# Fitting a helical minibinder to the copper chaperone CopZ

The surface this binder covers on CopZ, a copper chaperone from Clostridium, is made mostly of loops, bordered by bits of strand and the start of a helix. It offers exposed hydrophobic side chains to pack against, with polar side chains and backbone groups between them for hydrogen bonding.

Target sequence: MEKIHYEVSGIINSDRKTKIKNSLDKIGGVQKVEVDVARGTVDVNFNTPATSEVIEQSIEKQGCIILN

Starting minibinder, 90 residues: NDDAELDAGGEDPDNPDTVQEKLEMLAGLRHSINLLMAAKPGTKLFRRLIVVLREYIENMRKSAWPKRLKKMKRRTIREGKRVLRAAEAQ

The predicted pose of the binder on its target:
Amino acid sequence: MEKIHYEVSGIINSDRKTKIKNSLDKIGGVQKVEVDVARGTVDVNFNTPATSEVIEQSIEKQGCIILN
Amino acid sequence: NDDAELDAGGEDPDNPDTVQEKLEMLAGLRHSINLLMAAKPGTKLFRRLIVVLREYIENMRKSAWPKRLKKMKRRTIREGKRVLRAAEAQ
């Protein structure tokens, strides 16, 4: 079980939060996704076959910027 | 659009959940302003932050706002637009 914390810009509202969460939930191996609009954070728990690269690409595809 | 209908008497924008959501959006917009002001002009990050700030400003107009937050909304949008114009002139 891997856990990654992302600092993110561009979570503009609850609709984008939902889109991020849904996009990540579809990735095989993703177990838990927490998105915080106020703090601008995304926390992901995952196993194989999910990778950090795929998760990051999915977040950025939603119009977000990963800051860390 | 849906923002106009909500302001005209739709959903109660003063309920605690709506107030909390709007405070979160204001915090996000303020953070986006600060990030763009700190970013180095000419970088990929700077250009991406312009796009994000523009999206925040546009999004702020789409829903009903609590009356007590409307002044803060307008001031924050005005500051965001000023920062955006300055950044785009770089």

The binder meets this surface with its second and third helices. On helix 2, Glu21 hydrogen bonds to target Ser14, and Glu24 rests against target Ala38. Helix 3 supplies Arg48, Leu49 and Val52 around target Ile65, followed by Glu55, Tyr56 and Asn59 along the target's stretch from Ile11 to Arg16.

All structures and binding effects here are computed by a model, not measured. Each design mutates the best one so far, the working design, and is compared with it.

## 1. His31Tyr

With His31Tyr on helix 2, the model finds binding about as likely as before. The histidine only grazes target Leu67, while the larger tyrosine ring packs against it. The closer contact brings no clear benefit, so the starting sequence remains the working design.

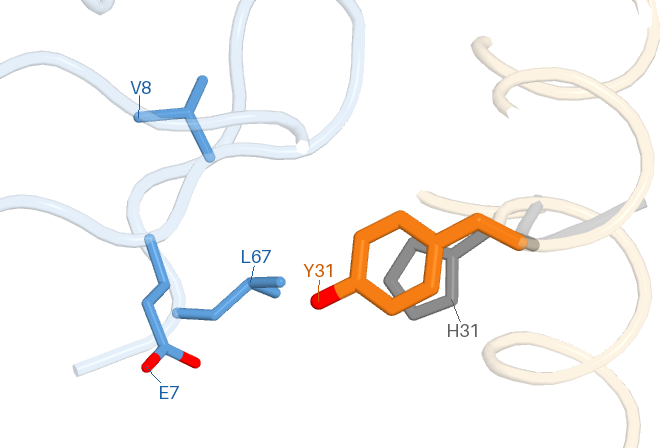
His31Tyr beside target Glu7, Val8 and Leu67, with the old side chain gray, the new one orange and target residues blue. The close-ups each come from a single predicted structure, whose polar contacts are dashed; the discussion ignores those that don't recur across predictions.

## 2. Tyr56Thr

Tyr56Thr leaves the predicted chance of binding essentially unchanged and is not kept. Tyrosine hydrogen bonds to the backbone of target Ile11 and lies against Ile12, which threonine hardly reaches. Binder Arg48 also loses its bond to the backbone of target Cys64. Binder Glu55 now packs against Ile12, perhaps compensating.

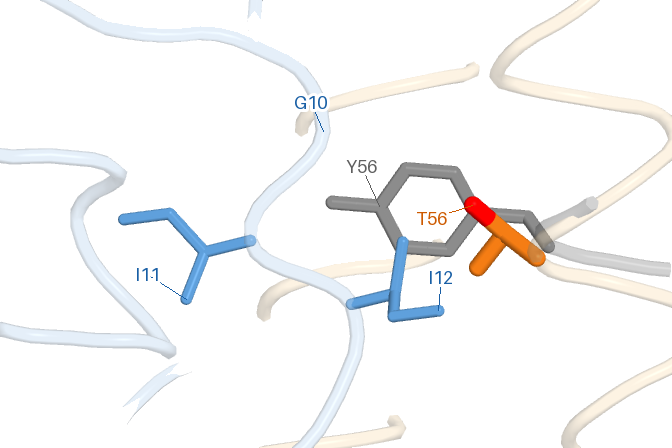
Tyr56Thr with target Gly10, Ile11 and Ile12.

## 3. Glu24Ile, Arg48Ser and Tyr56Gly

Together, Glu24Ile, Arg48Ser and Tyr56Gly make a design far less likely to bind, by the model. Position 24 trades target Ala38 for Asn13 and Val37. Ser48 still touches target Ile65, but both it and Gly56 give up hydrogen bonds to the target backbone. Glycine may also loosen helix 3, though no single mutation can be blamed.

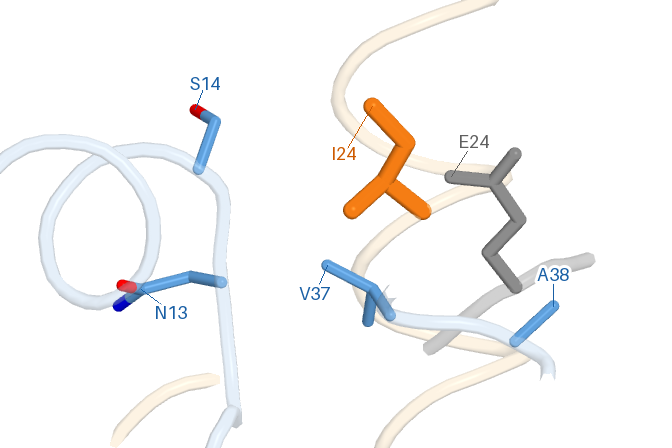
Glu24Ile among target Asn13, Ser14, Val37 and Ala38.

## 4. Glu55Leu

The Glu55Leu design is about as likely to bind as the working design, according to the model. A salt bridge to target Arg16 gives way to hydrophobic contact with target Ile12. The exchange appears roughly even, and Glu55 stays.

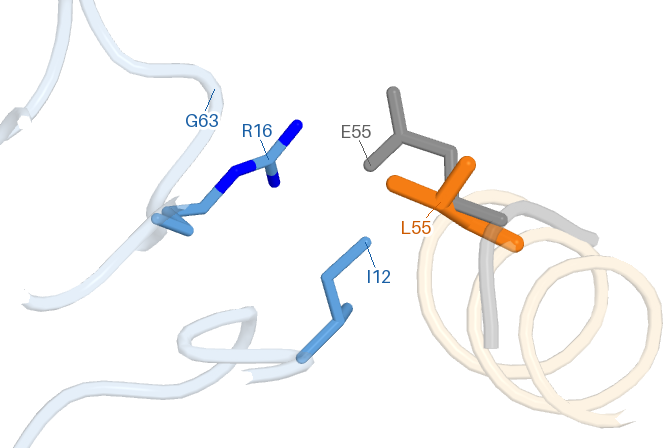
Glu55Leu near target Ile12, Arg16 and Gly63.

## 5. Glu55Trp

Glu55Trp makes predicted binding far less likely. Tryptophan cannot form the salt bridge to target Arg16, and the model finds no reliable placement for the binder. Since leucine loses that bridge harmlessly, the bulk of the ring is the more plausible cause.

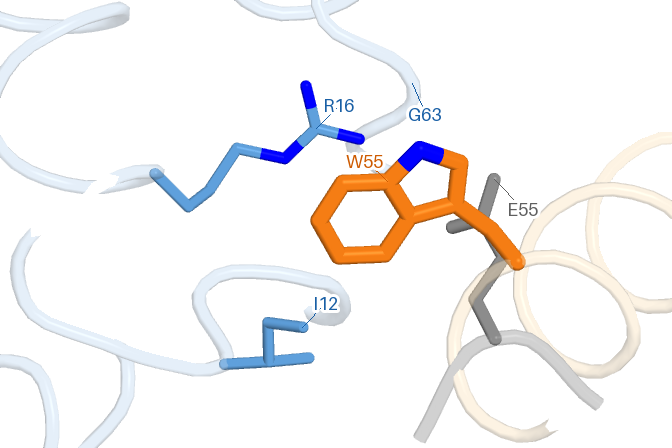
Glu55Trp with target Ile12, Arg16 and Gly63.

## 6. Leu49Pro

After Leu49Pro, the modelled likelihood of binding falls sharply. Leucine sits against target Ile65, but the mutant complex is too uncertain to read. Proline lacks the backbone NH that a helix uses for hydrogen bonding, so it probably distorts helix 3.

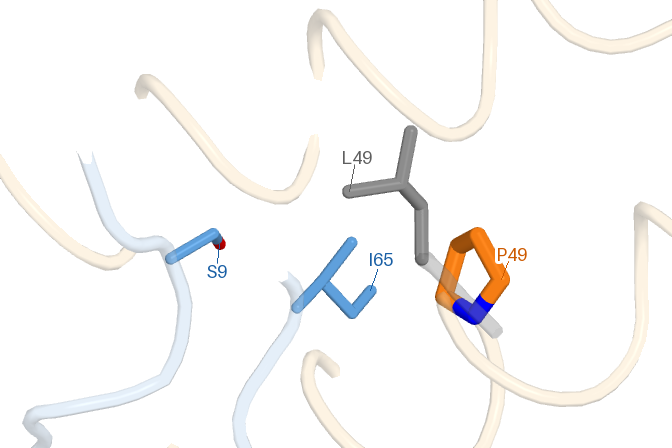
Leu49Pro beside target Ser9 and Ile65.

## 7. Leu45Ile, Arg48Lys and Tyr56Leu

Combining Leu45Ile, Arg48Lys and Tyr56Leu on helix 3 leaves the design much less likely to bind in the model. The original residues contact target Ile65 and Ile12 and bond to the backbone at Cys64 and Ile11. No dependable structure emerges for their replacements, so contacts cannot explain the drop.

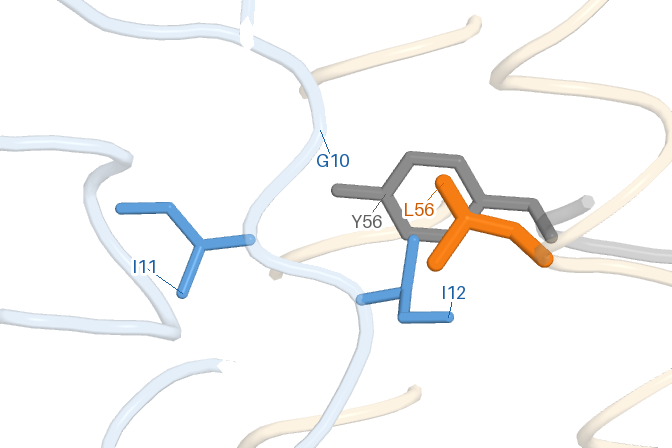
Tyr56Leu near target Gly10, Ile11 and Ile12.

## 8. Leu45Ile

Alone, Leu45Ile makes little difference to the predicted odds of binding and is set aside. Isoleucine packs against target Ile65, which leucine only brushes. This suggests that the trouble in design 7 involves Arg48Lys, Tyr56Leu or the mutations acting together.

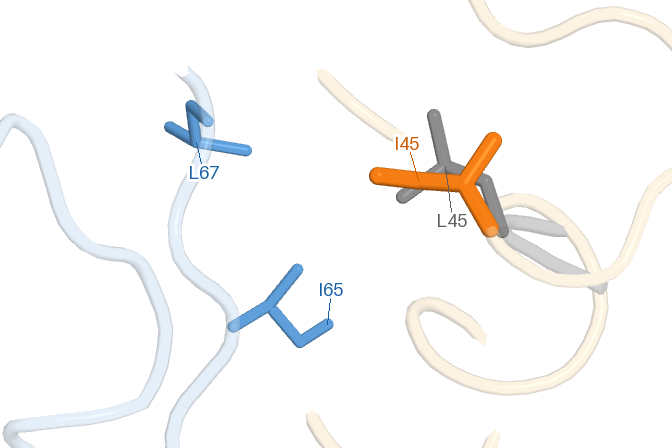
Leu45Ile with target Ile65 and Leu67.

## 9. Leu49Ile, Tyr56Phe and Asn59Glu

The design carrying Leu49Ile, Tyr56Phe and Asn59Glu is far less likely to bind, by the model. Ile49 makes scant contact with target Ile65. Phe56 and Glu59 still lie along the target loop, and Glu59 keeps a hydrogen bond to its Asn13, but the bonds to the backbone of Ile11 and Ile12 disappear. Binder Arg48 loses its backbone bond too. Any of these losses could contribute.

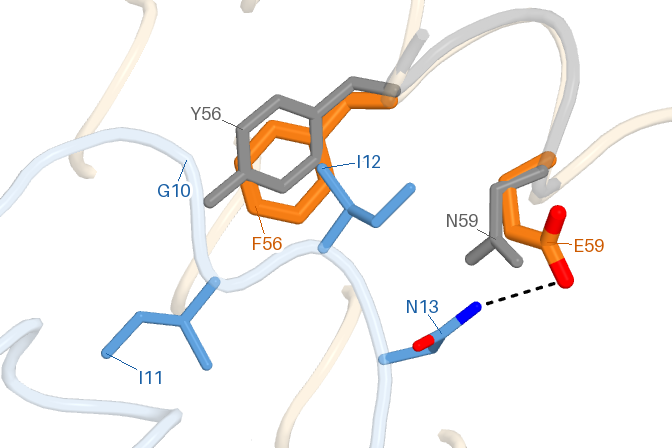
Asn59Glu and Tyr56Phe along target Gly10, Ile11, Ile12 and Asn13.

## 10. Leu49Asn

Leu49Asn lowers the predicted likelihood of binding. Leucine's packing against target Ile65 shrinks to glancing contacts with Ile65 and Ser9. A short polar amide is probably a poor partner for isoleucine, and extra packing by binder Glu55 and Tyr56 does not make up the difference.

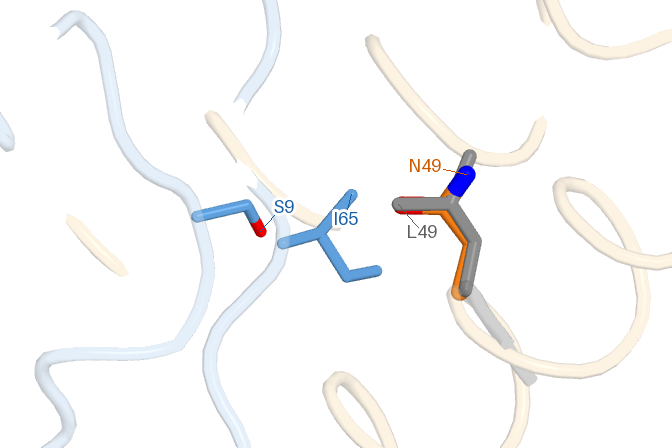
Leu49Asn near target Ser9 and Ile65.

## 11. Arg48Trp, Leu49Tyr and Asn59Ser

With Arg48Trp, Leu49Tyr and Asn59Ser, the model judges binding far less likely. Two large rings replace side chains that meet target Ile65, and a short serine replaces the asparagine bonded to target Ile12 and Asn13. Crowding and lost bonds are both possible, but the binder's position is too uncertain to tell.

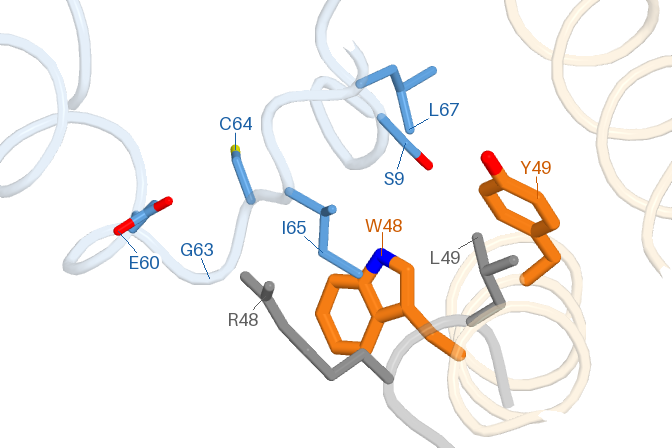
Arg48Trp and Leu49Tyr with target Ser9, Cys64, Ile65 and their neighbors.

## 12. Arg48Tyr

Arg48Tyr by itself sharply reduces the modelled chance of binding. Flexible arginine lies along target Ile65 and reaches the backbone of Cys64, whereas tyrosine yields no trustworthy complex. Design 2 loses that backbone bond without harm, so the rigid ring or the missing charge is a likelier explanation.

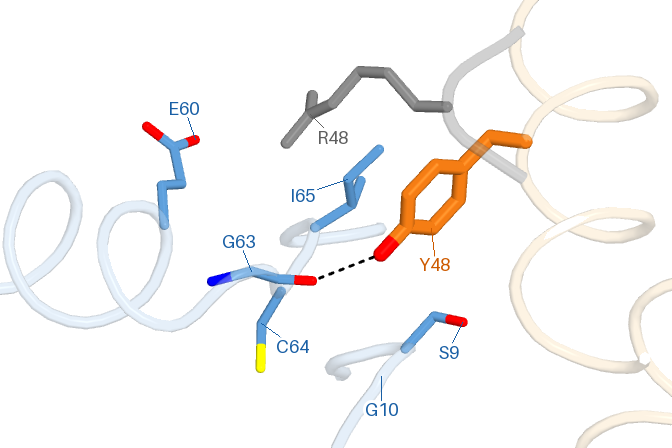
Arg48Tyr with nearby target residues, including Glu60, Gly63, Cys64 and Ile65.

## 13. Leu49Asp

The Leu49Asp design is much less likely to bind, by the model, which cannot settle on how it docks. Aspartate puts a charge where leucine meets target Ile65. Shielding that charge from water beside a hydrophobic side chain would probably be costly.

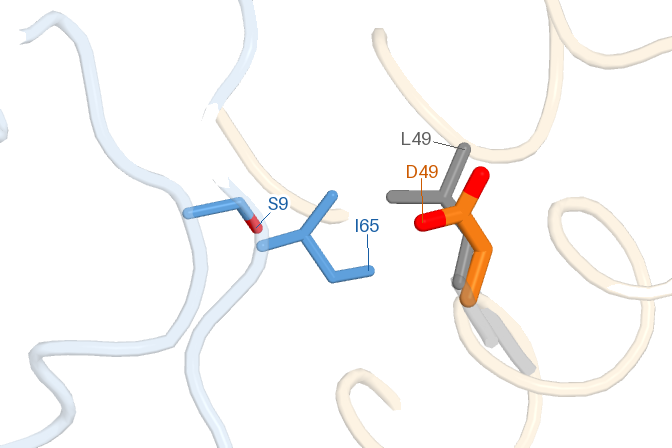
Leu49Asp beside target Ser9 and Ile65.

## 14. Leu35Ile

Leu35Ile on helix 2 makes predicted binding more likely, and this becomes the working design. Leucine only skims target Ser9 and Leu67, while isoleucine settles against Leu67. Binder Tyr56 also gains packing with target Ile11, although Arg48 loses its bond to the target backbone. A closer hydrophobic fit may account for the gain.

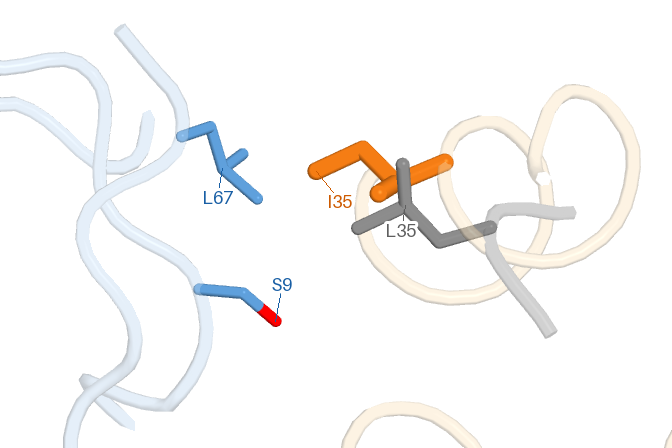
Leu35Ile with target Ser9 and Leu67.

## 15. Leu49Ile

Adding Leu49Ile gives a design far less likely to bind, according to the model. Both side chains pack against target Ile65, so the contacts do not explain the result. Isoleucine branches closer to the backbone, which may suit this spot on the helix poorly.

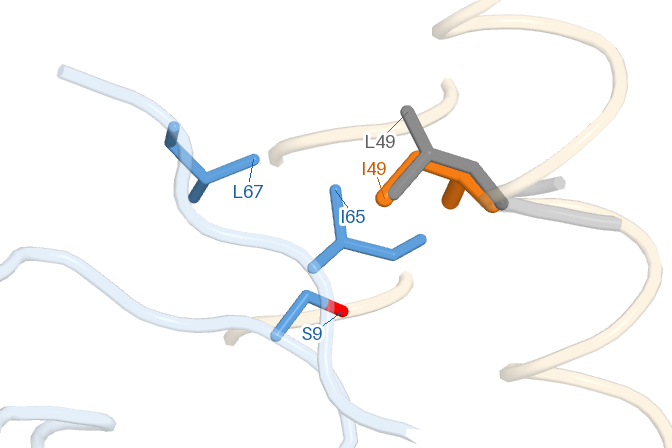
Leu49Ile near target Ser9, Ile65 and Leu67.

## 16. Val52Ser

Val52Ser raises the modelled likelihood of binding and is carried forward. Valine's contact with target Ile65 is replaced by a hydrogen bond to target Ser9. Three other binder residues gain bonds to the target backbone: His31 to Val8, Tyr56 to Gly10 and Asn59 to Ile12. The small serine may let the helices sit closer to this stretch, even as binder Leu49 loses its packing with Ile65.

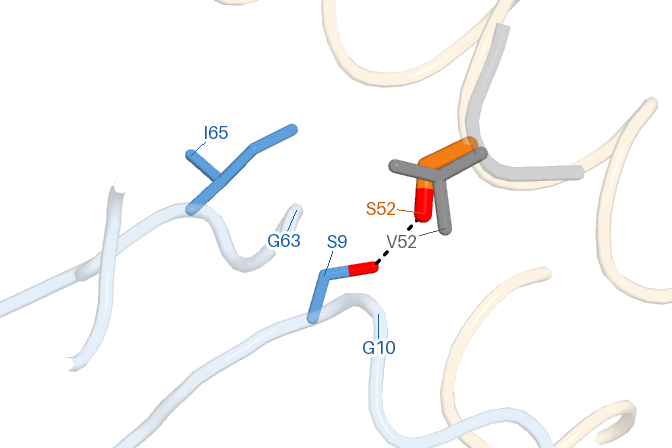
Val52Ser among target Ser9, Gly10, Gly63 and Ile65.

## 17. Ile35Gln

With Ile35Gln, the predicted chance of binding holds roughly steady, so Ile35 stays. Glutamine preserves the contact with target Leu67 and adds hydrogen bonds to Ser9 and the Val8 backbone. Binder His31 switches its backbone bond from target Val8 to Arg39. The new bonds may only repay the cost of taking polar groups out of water.

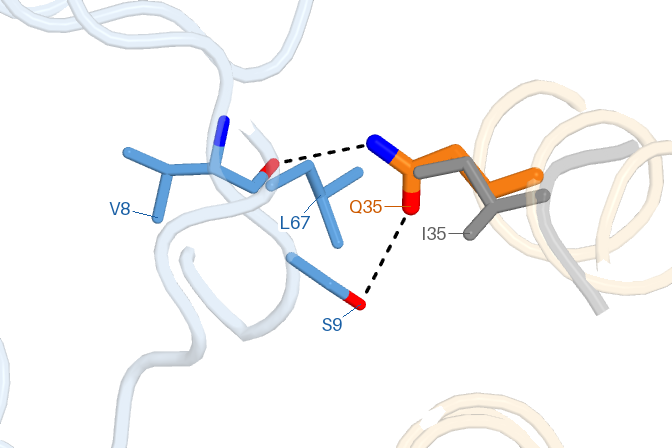
Ile35Gln beside target Val8, Ser9 and Leu67.

## 18. Met25Tyr, His31Arg and Ser52Val

Met25Tyr, His31Arg and Ser52Val together leave binding about equally likely in the model, and none is kept. Where Met25 touches target Asn13, tyrosine adds packing with Ile12 and Val37 and bonds to Asn13 and Ser14. Arg31 adds a salt bridge to target Glu7 and bonds to the backbone of Arg39 and Gly40. Val52 returns to target Ile65 and gives up the Ser9 bond. Undoing the helpful serine may cancel gains on helix 2, but the effects are not separated.

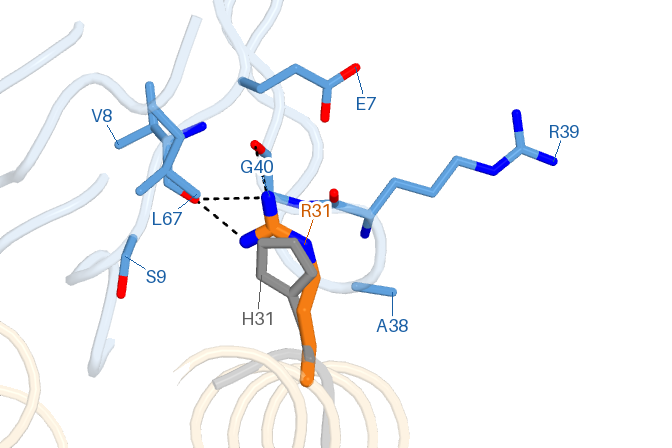
His31Arg with target Glu7, Val8, Arg39, Gly40 and their neighbors.

## 19. Asp12Ala, His31Leu and Ile35Leu

The design with Asp12Ala, His31Leu and Ile35Leu is more likely to bind, by the model, and becomes the working design. Binder position 12, in a loop, has no stable target contact before or after. Leu31 loses histidine's bond to target Val8 and only brushes that residue and Ala38 through Gly40. Leu35 packs against target Leu67, as isoleucine does. These contacts do not explain the gain, and no one mutation can take the credit.

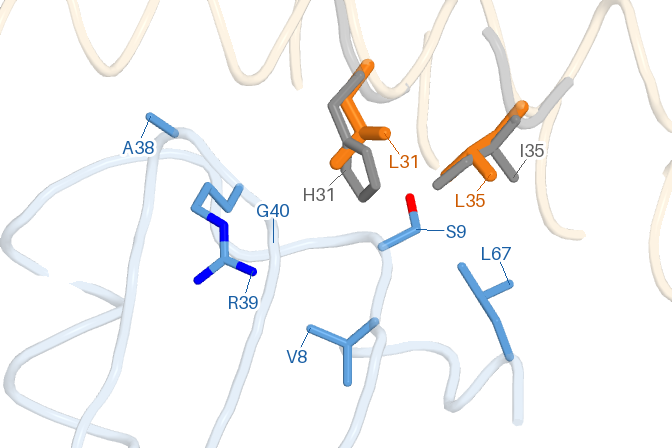
His31Leu and Ile35Leu near target Val8, Ser9, Ala38, Arg39, Gly40 and Leu67.

## What CopZ wants from a binder

Design 19 is the best overall, with a confidently predicted interface and a far higher modelled likelihood of binding than the start. Its net mutations are Asp12Ala, His31Leu and Val52Ser.

Final sequence: NDDAELDAGGEAPDNPDTVQEKLEMLAGLRLSINLLMAAKPGTKLFRRLIVSLREYIENMRKSAWPKRLKKMKRRTIREGKRVLRAAEAQ

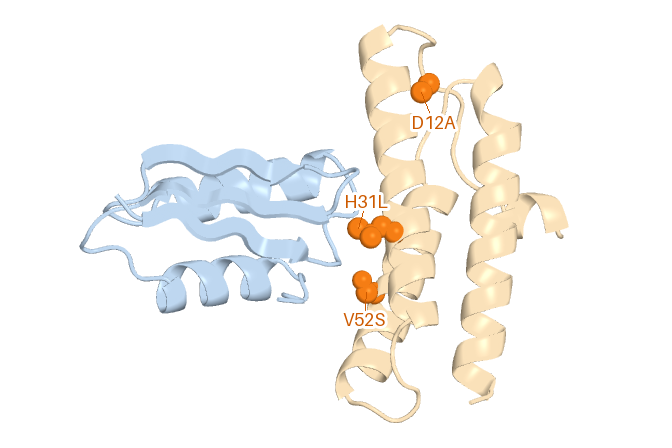
The final complex, with CopZ pale blue, the binder pale orange and side chains that differ from the start as orange spheres.

The predictions favor a helix 3 that follows the target loop from Ser9 to Asn13. A small hydroxyl at binder position 52 bonds to Ser9, Tyr56 packs along the loop and bonds to its backbone, and Asn59 bonds to Asn13. Threonine is tolerated at 56 in the starting design, and position 55 accepts either glutamate facing target Arg16 or leucine against Ile12.

On helix 2, the model favors leucine or isoleucine at 35 against target Leu67, with glutamine a comparable option. Binder Glu21, Glu24, Met25 and Ala27 cover target Asn13, Ser14, Val37 and Ala38, while position 31 accommodates varied side chains.

The predictions argue for keeping Arg48 against target Ile65, and for leucine at 49, where every replacement tried fares worse even though the final Leu49 no longer packs against Ile65. They disfavor large aromatic rings at 48 and 55, and proline, polar, charged or beta-branched residues at 49. On this surface, extra contacts alone do not reliably make predicted binding more likely.